The surface this binder covers is the edge of a β-sheet, together with neighbouring helices and loops, on a bacterial SprT-like domain-containing protein. The 65-residue minibinder lays its third strand along that edge, with its helix and a long loop resting nearby. All structures and binding effects described here are computed, not measured.

Target sequence: MRFAYYQRLSPAEQRIYRQSDAVTEVPLRTPATLRPRVEGVREALLQEDRAALQAATQSLARALTERLEVAGVEVEVLETRPSNDEGELHGLYTWAPGQRPRIQVWMRTAKRGRVVAFRTYLRTFLHELCHHLDFLWLELGASFHTEGFFQRESSLFGQLVPPSAGVERSEAADTGKWSTSTRRGRR

Starting binder: MRDFIPPDPFFVDEESEDETGNSAPFSVTLKTGEIEYFFYVTIKNPNVSDEELERKVLFLISLVL

This is the structural model for those sequences.
Amino acid sequence: MRFAYYQRLSPAEQRIYRQSDAVTEVPLRTPATLRPRVEGVREALLQEDRAALQAATQSLARALTERLEVAGVEVEVLETRPSNDEGELHGLYTWAPGQRPRIQVWMRTAKRGRVVAFRTYLRTFLHELCHHLDFLWLELGASFHTEGFFQRESSLFGQLVPPSAGVERSEAADTGKWSTSTRRGRR
Amino acid sequence: MRDFIPPDPFFVDEESEDETGNSAPFSVTLKTGEIEYFFYVTIKNPNVSDEELERKVLFLISLVL
């Protein structure tokens, strides 16, 4: 399904949009070998250690870009999300021809200054990485937020943080319902 | 402000530490010259006109530009 803004795109941009939307996964070879790096990120968040978090996130980014055979991206982890009366900044990817691309993410929420939850942090990082992949792995001339874009983000997340080994399989009542539910997962 | 992207349809804020679990972040793209910025943000009171949303976003991202 195309998002509403598609209609405001030029024909050339619509072609890029459709190319993005057609790619729904980012398959990684042997993703289990990346999980120690993901655990490094989780541990750094538990320790509330910004420098360790930056090193762990950079290490994860390097492994991902190497597996995908694309140029790397610089990762900067800062302390607290920028915010004002209108909102809060979670992540930023900066792209420019001839310059080193950069992902900026923040360790702490703005309102309470608490360390960002692991799953939220990782998803934010992977969201920005998907812009990098749009340019270098898919070789698109622009990076749009398509259903395919978000599906690629979720594909990366699921390979790096798989469901509990027995949960999805031992839950024979898996109805295809995710977190919704009136009925609760017993079904 | 070139592209106002709807909230991430696959994001579920399951582990937020504040009470933003009801609001999903969304993405904003800004191109200035040859530099492209891809912001991931949450906006207070986002159910407003497109013009007002753009103003809110520009005010927020100015913190890092």

## Positions 36 and 40

Would you expect glutamate 36 to threonine and tyrosine 40 to leucine to help this binder engage the target? Both sit in the third strand, the glutamate against target Trp95 and the tyrosine against target His90, Gly91, Thr124 and His127.

Yes, they are predicted to help, and this variant becomes the running best. Both keep their backbone pairing as the pose shifts, and the leucine's backbone gains a hydrogen bond to target Glu128. Smaller side chains may let the strand settle better, though neither mutation is tested alone.

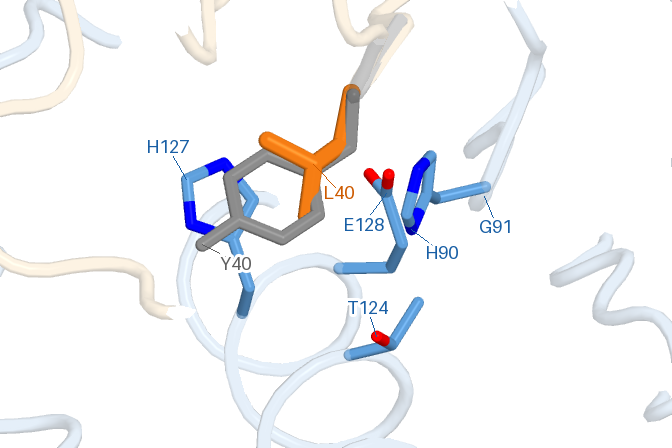
Binder tyrosine 40 (gray) to leucine (orange), with target His90, Gly91, Thr124, His127 and Glu128 in blue. Throughout, dashed lines are the polar contacts of just the one model drawn; the text goes by what most predictions agree on, which may be fewer bonds.

## Position 43

In what direction, if any, would isoleucine 43 to lysine move binding? This third-strand residue only grazes target Glu86 and Gly87.

Sharply downward, the prediction says. The lysine hardly reaches target Glu86, the pose shifts, and binder Phe59 loses target Asn84. The isoleucine may support the binder's own fold, a job ill-suited to a charge.

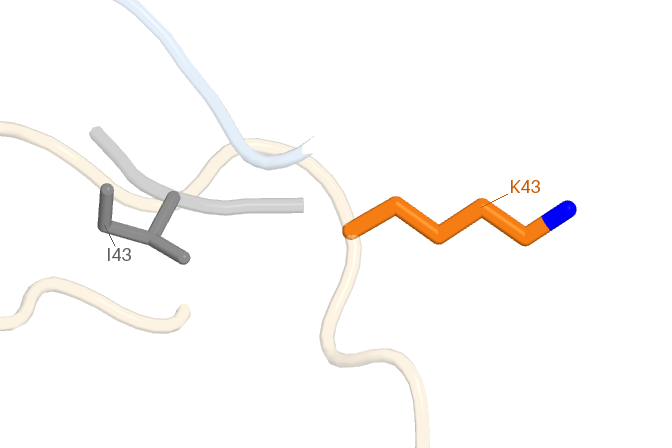
Binder isoleucine 43 to lysine, with the old binder overlaid on the new pose and no target residue near enough to draw.

## Positions 10 and 27

What consequence do phenylalanine 10 to tyrosine and serine 27 to leucine have for binding? The loop phenylalanine touches target Phe150, while the second-strand serine hydrogen-bonds to target His127 and touches His145.

Essentially none is predicted, so the running best stays. The tyrosine moves to target Arg119, Arg123 and Phe157, and the leucine meets target His127, His145 and Phe150. New packing may offset lost hydrogen bonding.

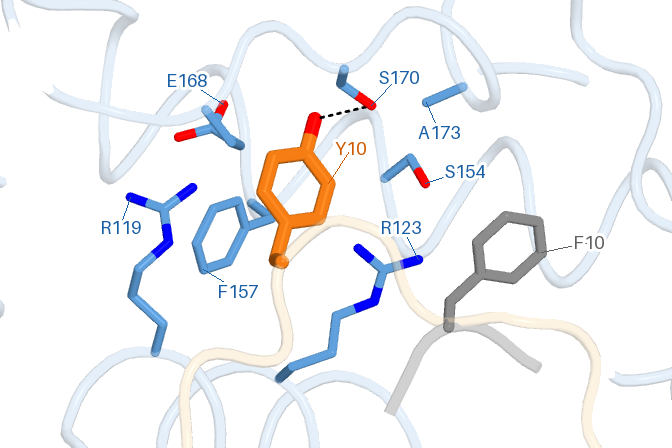
Binder phenylalanine 10 to tyrosine, with target Arg119, Arg123 and Phe157.

## Positions 17 and 34

If the running best acquires glutamate 17 to aspartate and glutamate 34 to phenylalanine, which way would binding move? Both lie in loops, the first hydrogen-bonding to target Thr109, Lys111 and Arg112, the second touching target Pro97.

Downward, in the model. The pose shifts, the aspartate trades those bonds for a salt bridge to target Arg114, and the phenylalanine finds little to touch. The shorter acid may lack reach, but either mutation could be responsible.

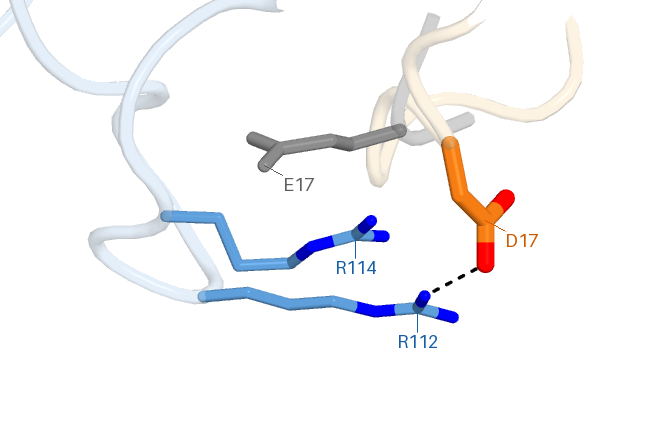
Binder glutamate 17 to aspartate, with target Arg112 and Arg114.

## Positions 10 and 14

Would you expect phenylalanine 10 to glutamine and glutamate 14 to arginine to help? In the long loop, the ring touches target Phe150, while the glutamate lies against target Ala117 and Arg119.

No, they are predicted to hinder engagement. Neither new residue holds a lasting contact, and the pose shifts. An arginine beside target Arg119 plausibly suffers repulsion, although the pair leaves the cause open.

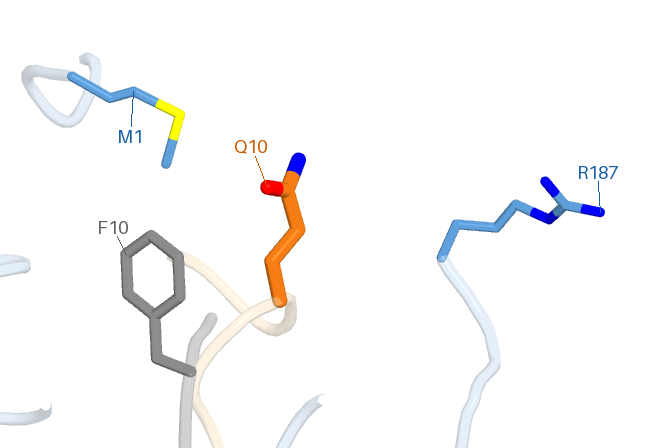
Binder phenylalanine 10 to glutamine, with target Met1 and Arg187.

## Positions 10 and 38

In what direction, if any, would phenylalanine 10 to tryptophan and phenylalanine 38 to serine move binding? The first touches target Phe150; the second, on the third strand, nestles among target Tyr93, His131, Phe135 and Ser143.

Far downward, by prediction. The tryptophan finds no stable partner, and the serine keeps its backbone pairing but packs only against target His131. Vacating an aromatic pocket probably contributes.

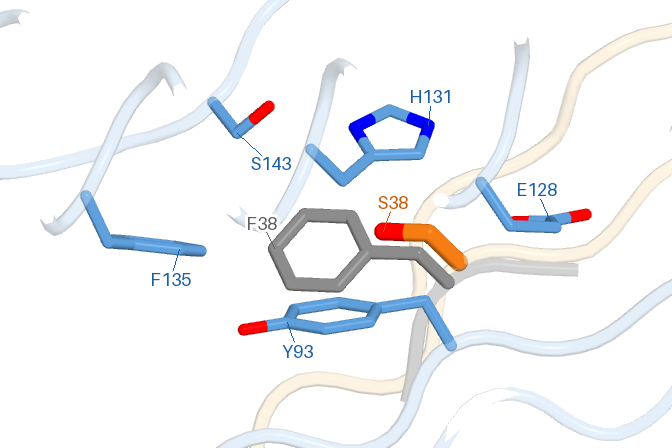
Binder phenylalanine 38 to serine, with target Tyr93, His131, Phe135 and Ser143.

## Position 4

What consequence does phenylalanine 4 to glutamate have for binding? This first-strand ring rests on target Leu9 and Phe144.

Predicted binding is about unchanged, and the mutation is not kept. The pose shifts and the glutamate meets target Tyr5, suggesting an adaptable part of the interface.

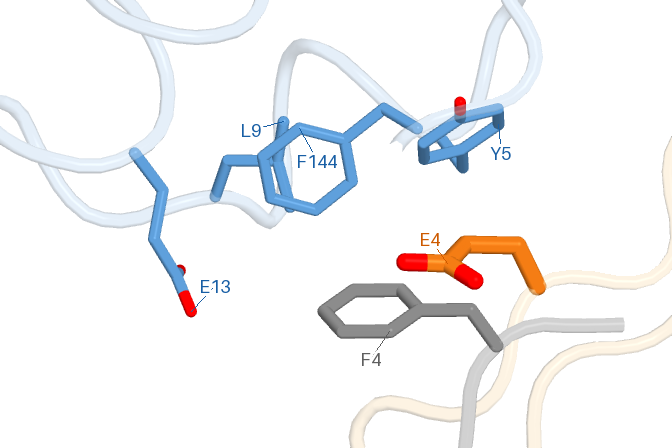
Binder phenylalanine 4 to glutamate, with target Tyr5, Leu9, Glu13 and Phe144.

## Positions 42 and 60

Suppose the running best acquires threonine 42 to isoleucine and leucine 60 to tyrosine: where would binding go? The strand threonine hydrogen-bonds to target His90, and the helix leucine fits against target Ser83, Gly87 and Glu88.

Steeply downward, as computed. The isoleucine cannot make that side-chain bond. The tyrosine adds hydrogen bonds to the target backbone, yet binder Pro9 and Phe11 lose contacts. The missing hydroxyl at 42, the bulk at 60, or both could be the cost.

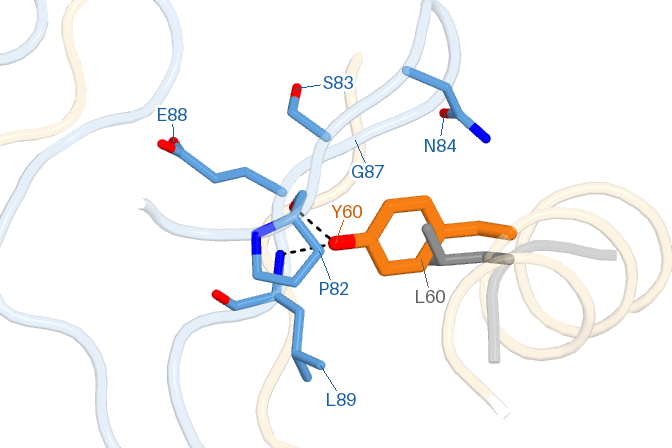
Binder leucine 60 to tyrosine, with target Pro82, Ser83, Gly87 and Leu89.

## Positions 43 and 63

Would you expect isoleucine 43 to histidine and leucine 63 to methionine to help? The isoleucine skims target Glu86 and Gly87, while the helix leucine covers target Pro82, Ser83 and Asn84.

No, modelled engagement is much poorer. Both replacements make only glancing contact, the pose shifts, and binder Phe59 again loses target Asn84. This fits a structural role for the isoleucine, though the methionine may also cost packing.

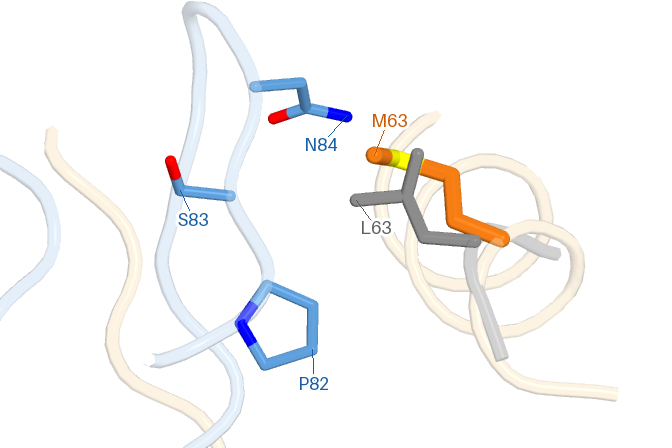
Binder leucine 63 to methionine, with target Pro82, Ser83 and Asn84.

## Positions 13 and 38

In what direction, if any, would aspartate 13 to leucine and phenylalanine 38 to aspartate move binding? The loop aspartate forms a salt bridge with target Arg81, and the phenylalanine fills the target's aromatic pocket.

The prediction is downward. The leucine loses the bridge, and the new aspartate keeps its backbone pairing but packs against target His131 alone. Each position seems to receive chemistry unsuited to its surroundings, but their shares cannot be separated.

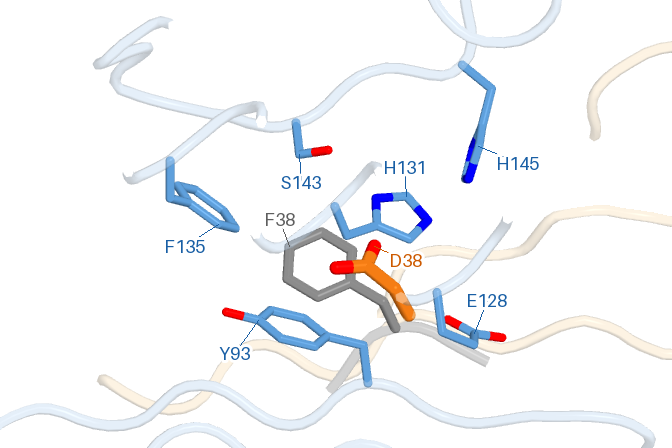
Binder phenylalanine 38 to aspartate, with target Tyr93, His131 and Phe135.

## Positions 10 and 15

What consequence do phenylalanine 10 to asparagine and glutamate 15 to asparagine have? In the long loop, the ring touches target Phe150, and the glutamate meets target Thr109, Val116 and Thr120.

Predicted binding becomes stronger, and both mutations join the running best. Binder Asn10 hydrogen-bonds to target Glu153, Ser154 and the Phe150 backbone, while binder Asn15 bonds to target Arg114 and Ala117. Short amides seem to suit these polar surroundings, although the credit belongs to the pair.

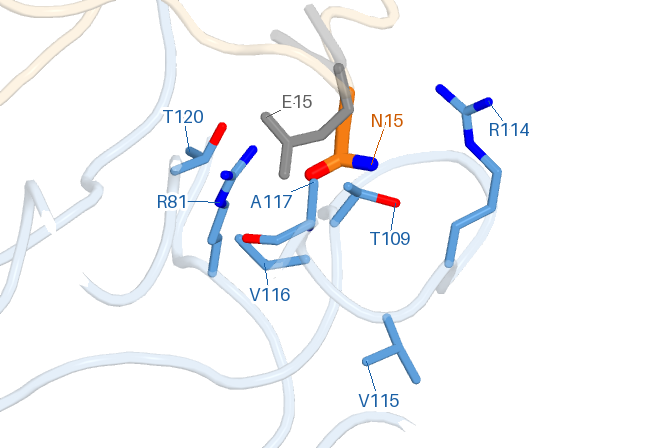
Binder glutamate 15 to asparagine, with target Thr109, Arg114, Val116 and Ala117.

## Positions 12 and 44

If the running best acquires valine 12 to isoleucine and lysine 44 to histidine, which way would binding move? The loop valine's backbone bonds to target Thr120, and the strand lysine pairs with and lies against target Glu86.

Downward, according to the model. Both backbone bonds survive and the histidine adds target Gly87, but binder Asn10 loses its bond to target Glu153. Removing a positive charge beside an acid may matter; the local contacts give no clear explanation.

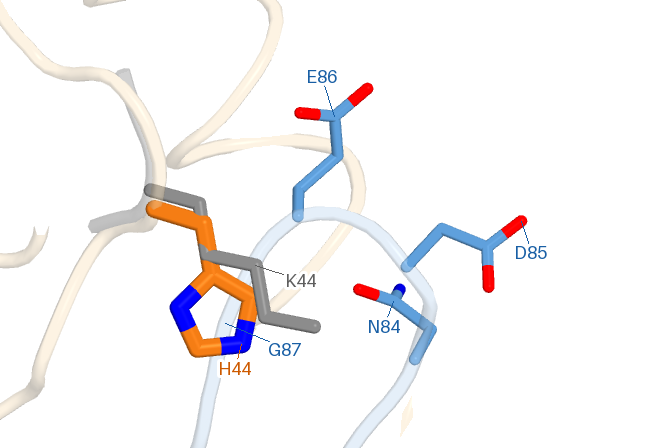
Binder lysine 44 to histidine, with target Asn84, Asp85, Glu86 and Gly87.

## Position 60

Would you expect leucine 60 to tryptophan to help? This helix residue sits against target Ser83, Gly87 and Glu88.

No, it is predicted to hinder engagement severely. The tryptophan reaches target Asn84 and Leu89 but leaves Ser83, and binder Pro6 loses contacts. As with tyrosine here, a large ring may disturb how the whole binder sits.

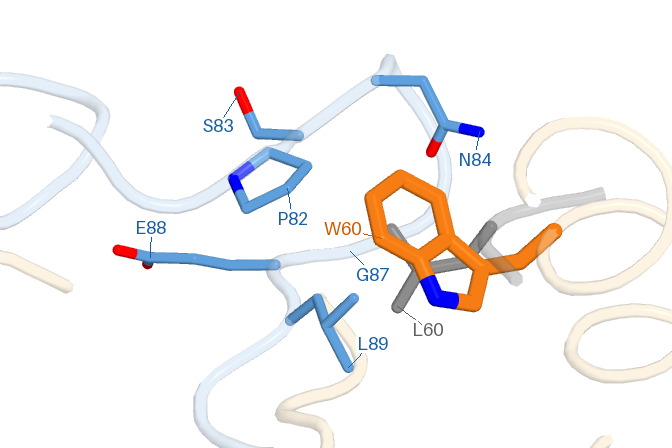
Binder leucine 60 to tryptophan, with target Ser83, Asn84, Gly87, Glu88 and Leu89.

## Position 17

In what direction, if any, would glutamate 17 to isoleucine move binding? This loop acid lies near like-charged target Glu88, hydrogen-bonds to target Thr109, Lys111 and Arg112, and forms a salt bridge with target Arg114.

Computed binding moves downward. The isoleucine merely brushes target Lys111. A hydrocarbon side chain cannot replace those polar bonds, which apparently outweigh the nearby repulsion.

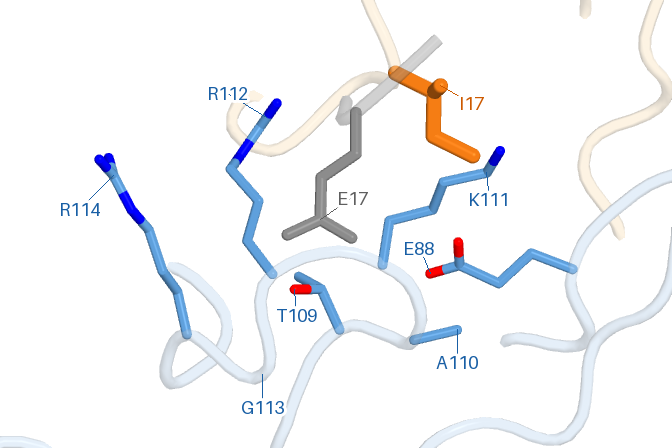
Binder glutamate 17 to isoleucine, with target Thr109, Lys111, Arg112 and Arg114.

## Position 14

What consequence does glutamate 14 to arginine have on its own? The loop glutamate now touches target Ala117 and hydrogen-bonds with target Thr120.

Binding is predicted to weaken. The arginine scarcely meets either residue, and the hydrogen bonds disappear. A long, positive side chain probably fits poorly on this basic stretch of the target.

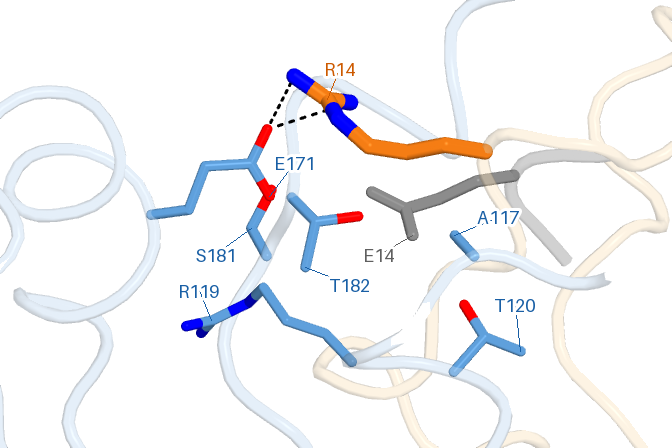
Binder glutamate 14 to arginine, with target Ala117, Arg119 and Thr120.

## Position 6

Suppose the running best acquires proline 6 to threonine: where would binding go? The first-strand proline touches target Phe3, Tyr5 and His145.

Upward, by prediction, making this variant the running best. The threonine retains only target Phe3, while binder Asn10 gains contact with target Arg123. The contacts do not readily explain the gain; a less constrained backbone is one possibility.

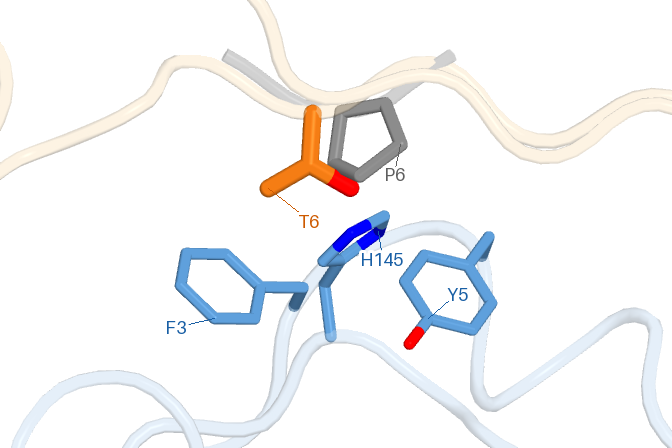
Binder proline 6 to threonine, with target Phe3, Tyr5 and His145.

## Positions 11 and 29

Would you expect phenylalanine 11 to leucine and threonine 29 to leucine to help? The loop ring lies on target His90 and Thr120, and the second-strand threonine grazes target Ser143 and His145.

No, predicted engagement falls greatly. Binder Leu11 moves to target Arg123, binder Leu29 makes no lasting contact, and binder Asn10 loses several interactions. The ring may brace the loop, though the other mutation could also be at work.

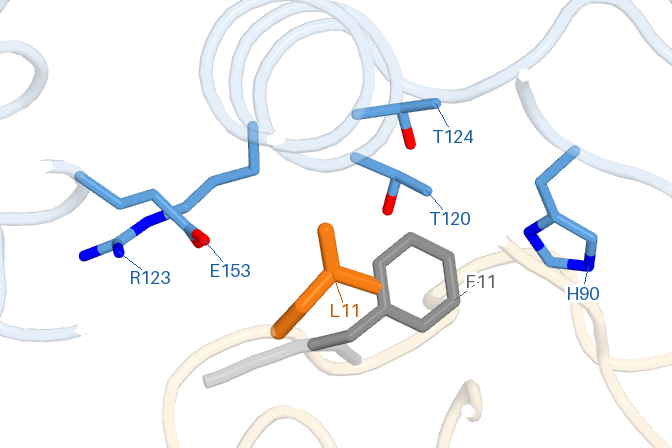
Binder phenylalanine 11 to leucine, with target His90, Thr120 and Arg123.

## Positions 38 and 39

In what direction, if any, would phenylalanine 38 to leucine and phenylalanine 39 to asparagine move binding? The first occupies the target's aromatic pocket, and its strand neighbour covers target Leu89 and Leu92.

A long way downward, in the model. The leucine keeps the aromatic partners but loses target Ser143, and the asparagine loses target Leu92. Reduced hydrophobic packing at either position is the likely cause.

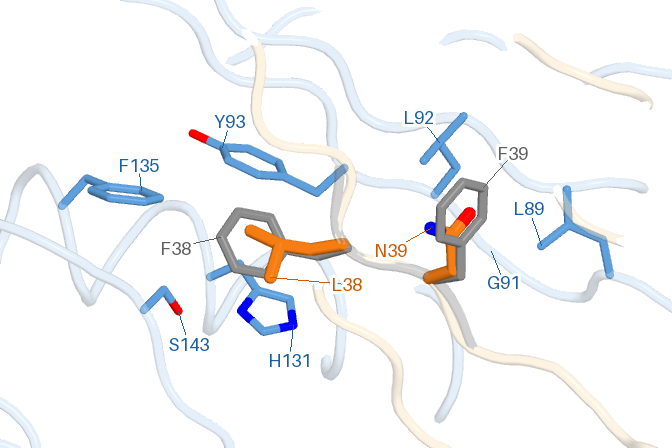
Binder phenylalanine 38 to leucine and phenylalanine 39 to asparagine, with target Leu89, Leu92, Tyr93, His131 and Phe135.

## What this target wants

The best design overall carries proline 6 to threonine, phenylalanine 10 to asparagine, glutamate 15 to asparagine, glutamate 36 to threonine and tyrosine 40 to leucine. It is predicted to bind far better than the start, with a confidently modelled interface.

Final binder: MRDFITPDPNFVDENSEDETGNSAPFSVTLKTGEITYFFLVTIKNPNVSDEELERKVLFLISLVL

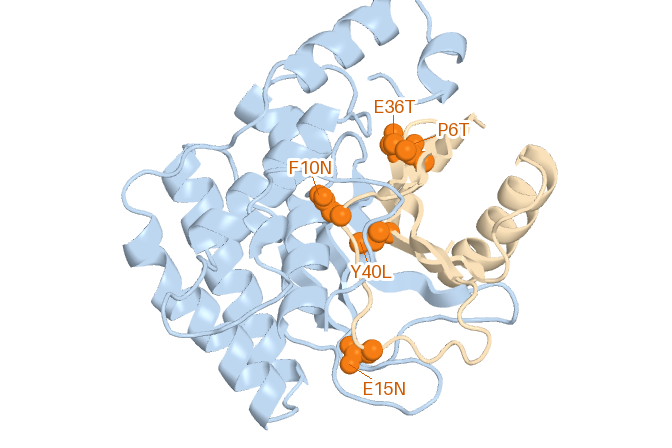
The whole final complex, with the target pale blue, the binder pale orange and side chains that differ from the start as orange spheres.

The predictions favor a binder strand that pairs with the target's sheet through the backbone at positions 36, 38, 40, 42 and 44. Along it they favor Phe38 in the aromatic pocket, Phe39 over the target's leucines, Thr36 together with Leu40, and hydrophobic Ile43, even though it hardly meets the target. On the binder's helix, they prefer leucine at 60 to a large ring.

In the binder's long loop, they favor mostly polar side chains: asparagines at 10 and 15 as a pair, and acids at 13, 14 and 17 facing the target's basic and hydrogen-bonding groups, with Phe11 for packing. Support for positions 11, 13, 38 and 39 comes only from paired mutations.

The predictions argue against shrinking the phenylalanines at 38 and 39, putting a polar or charged residue at 43, enlarging 60, and removing or reversing the loop's negative charge at 13, 14 or 17.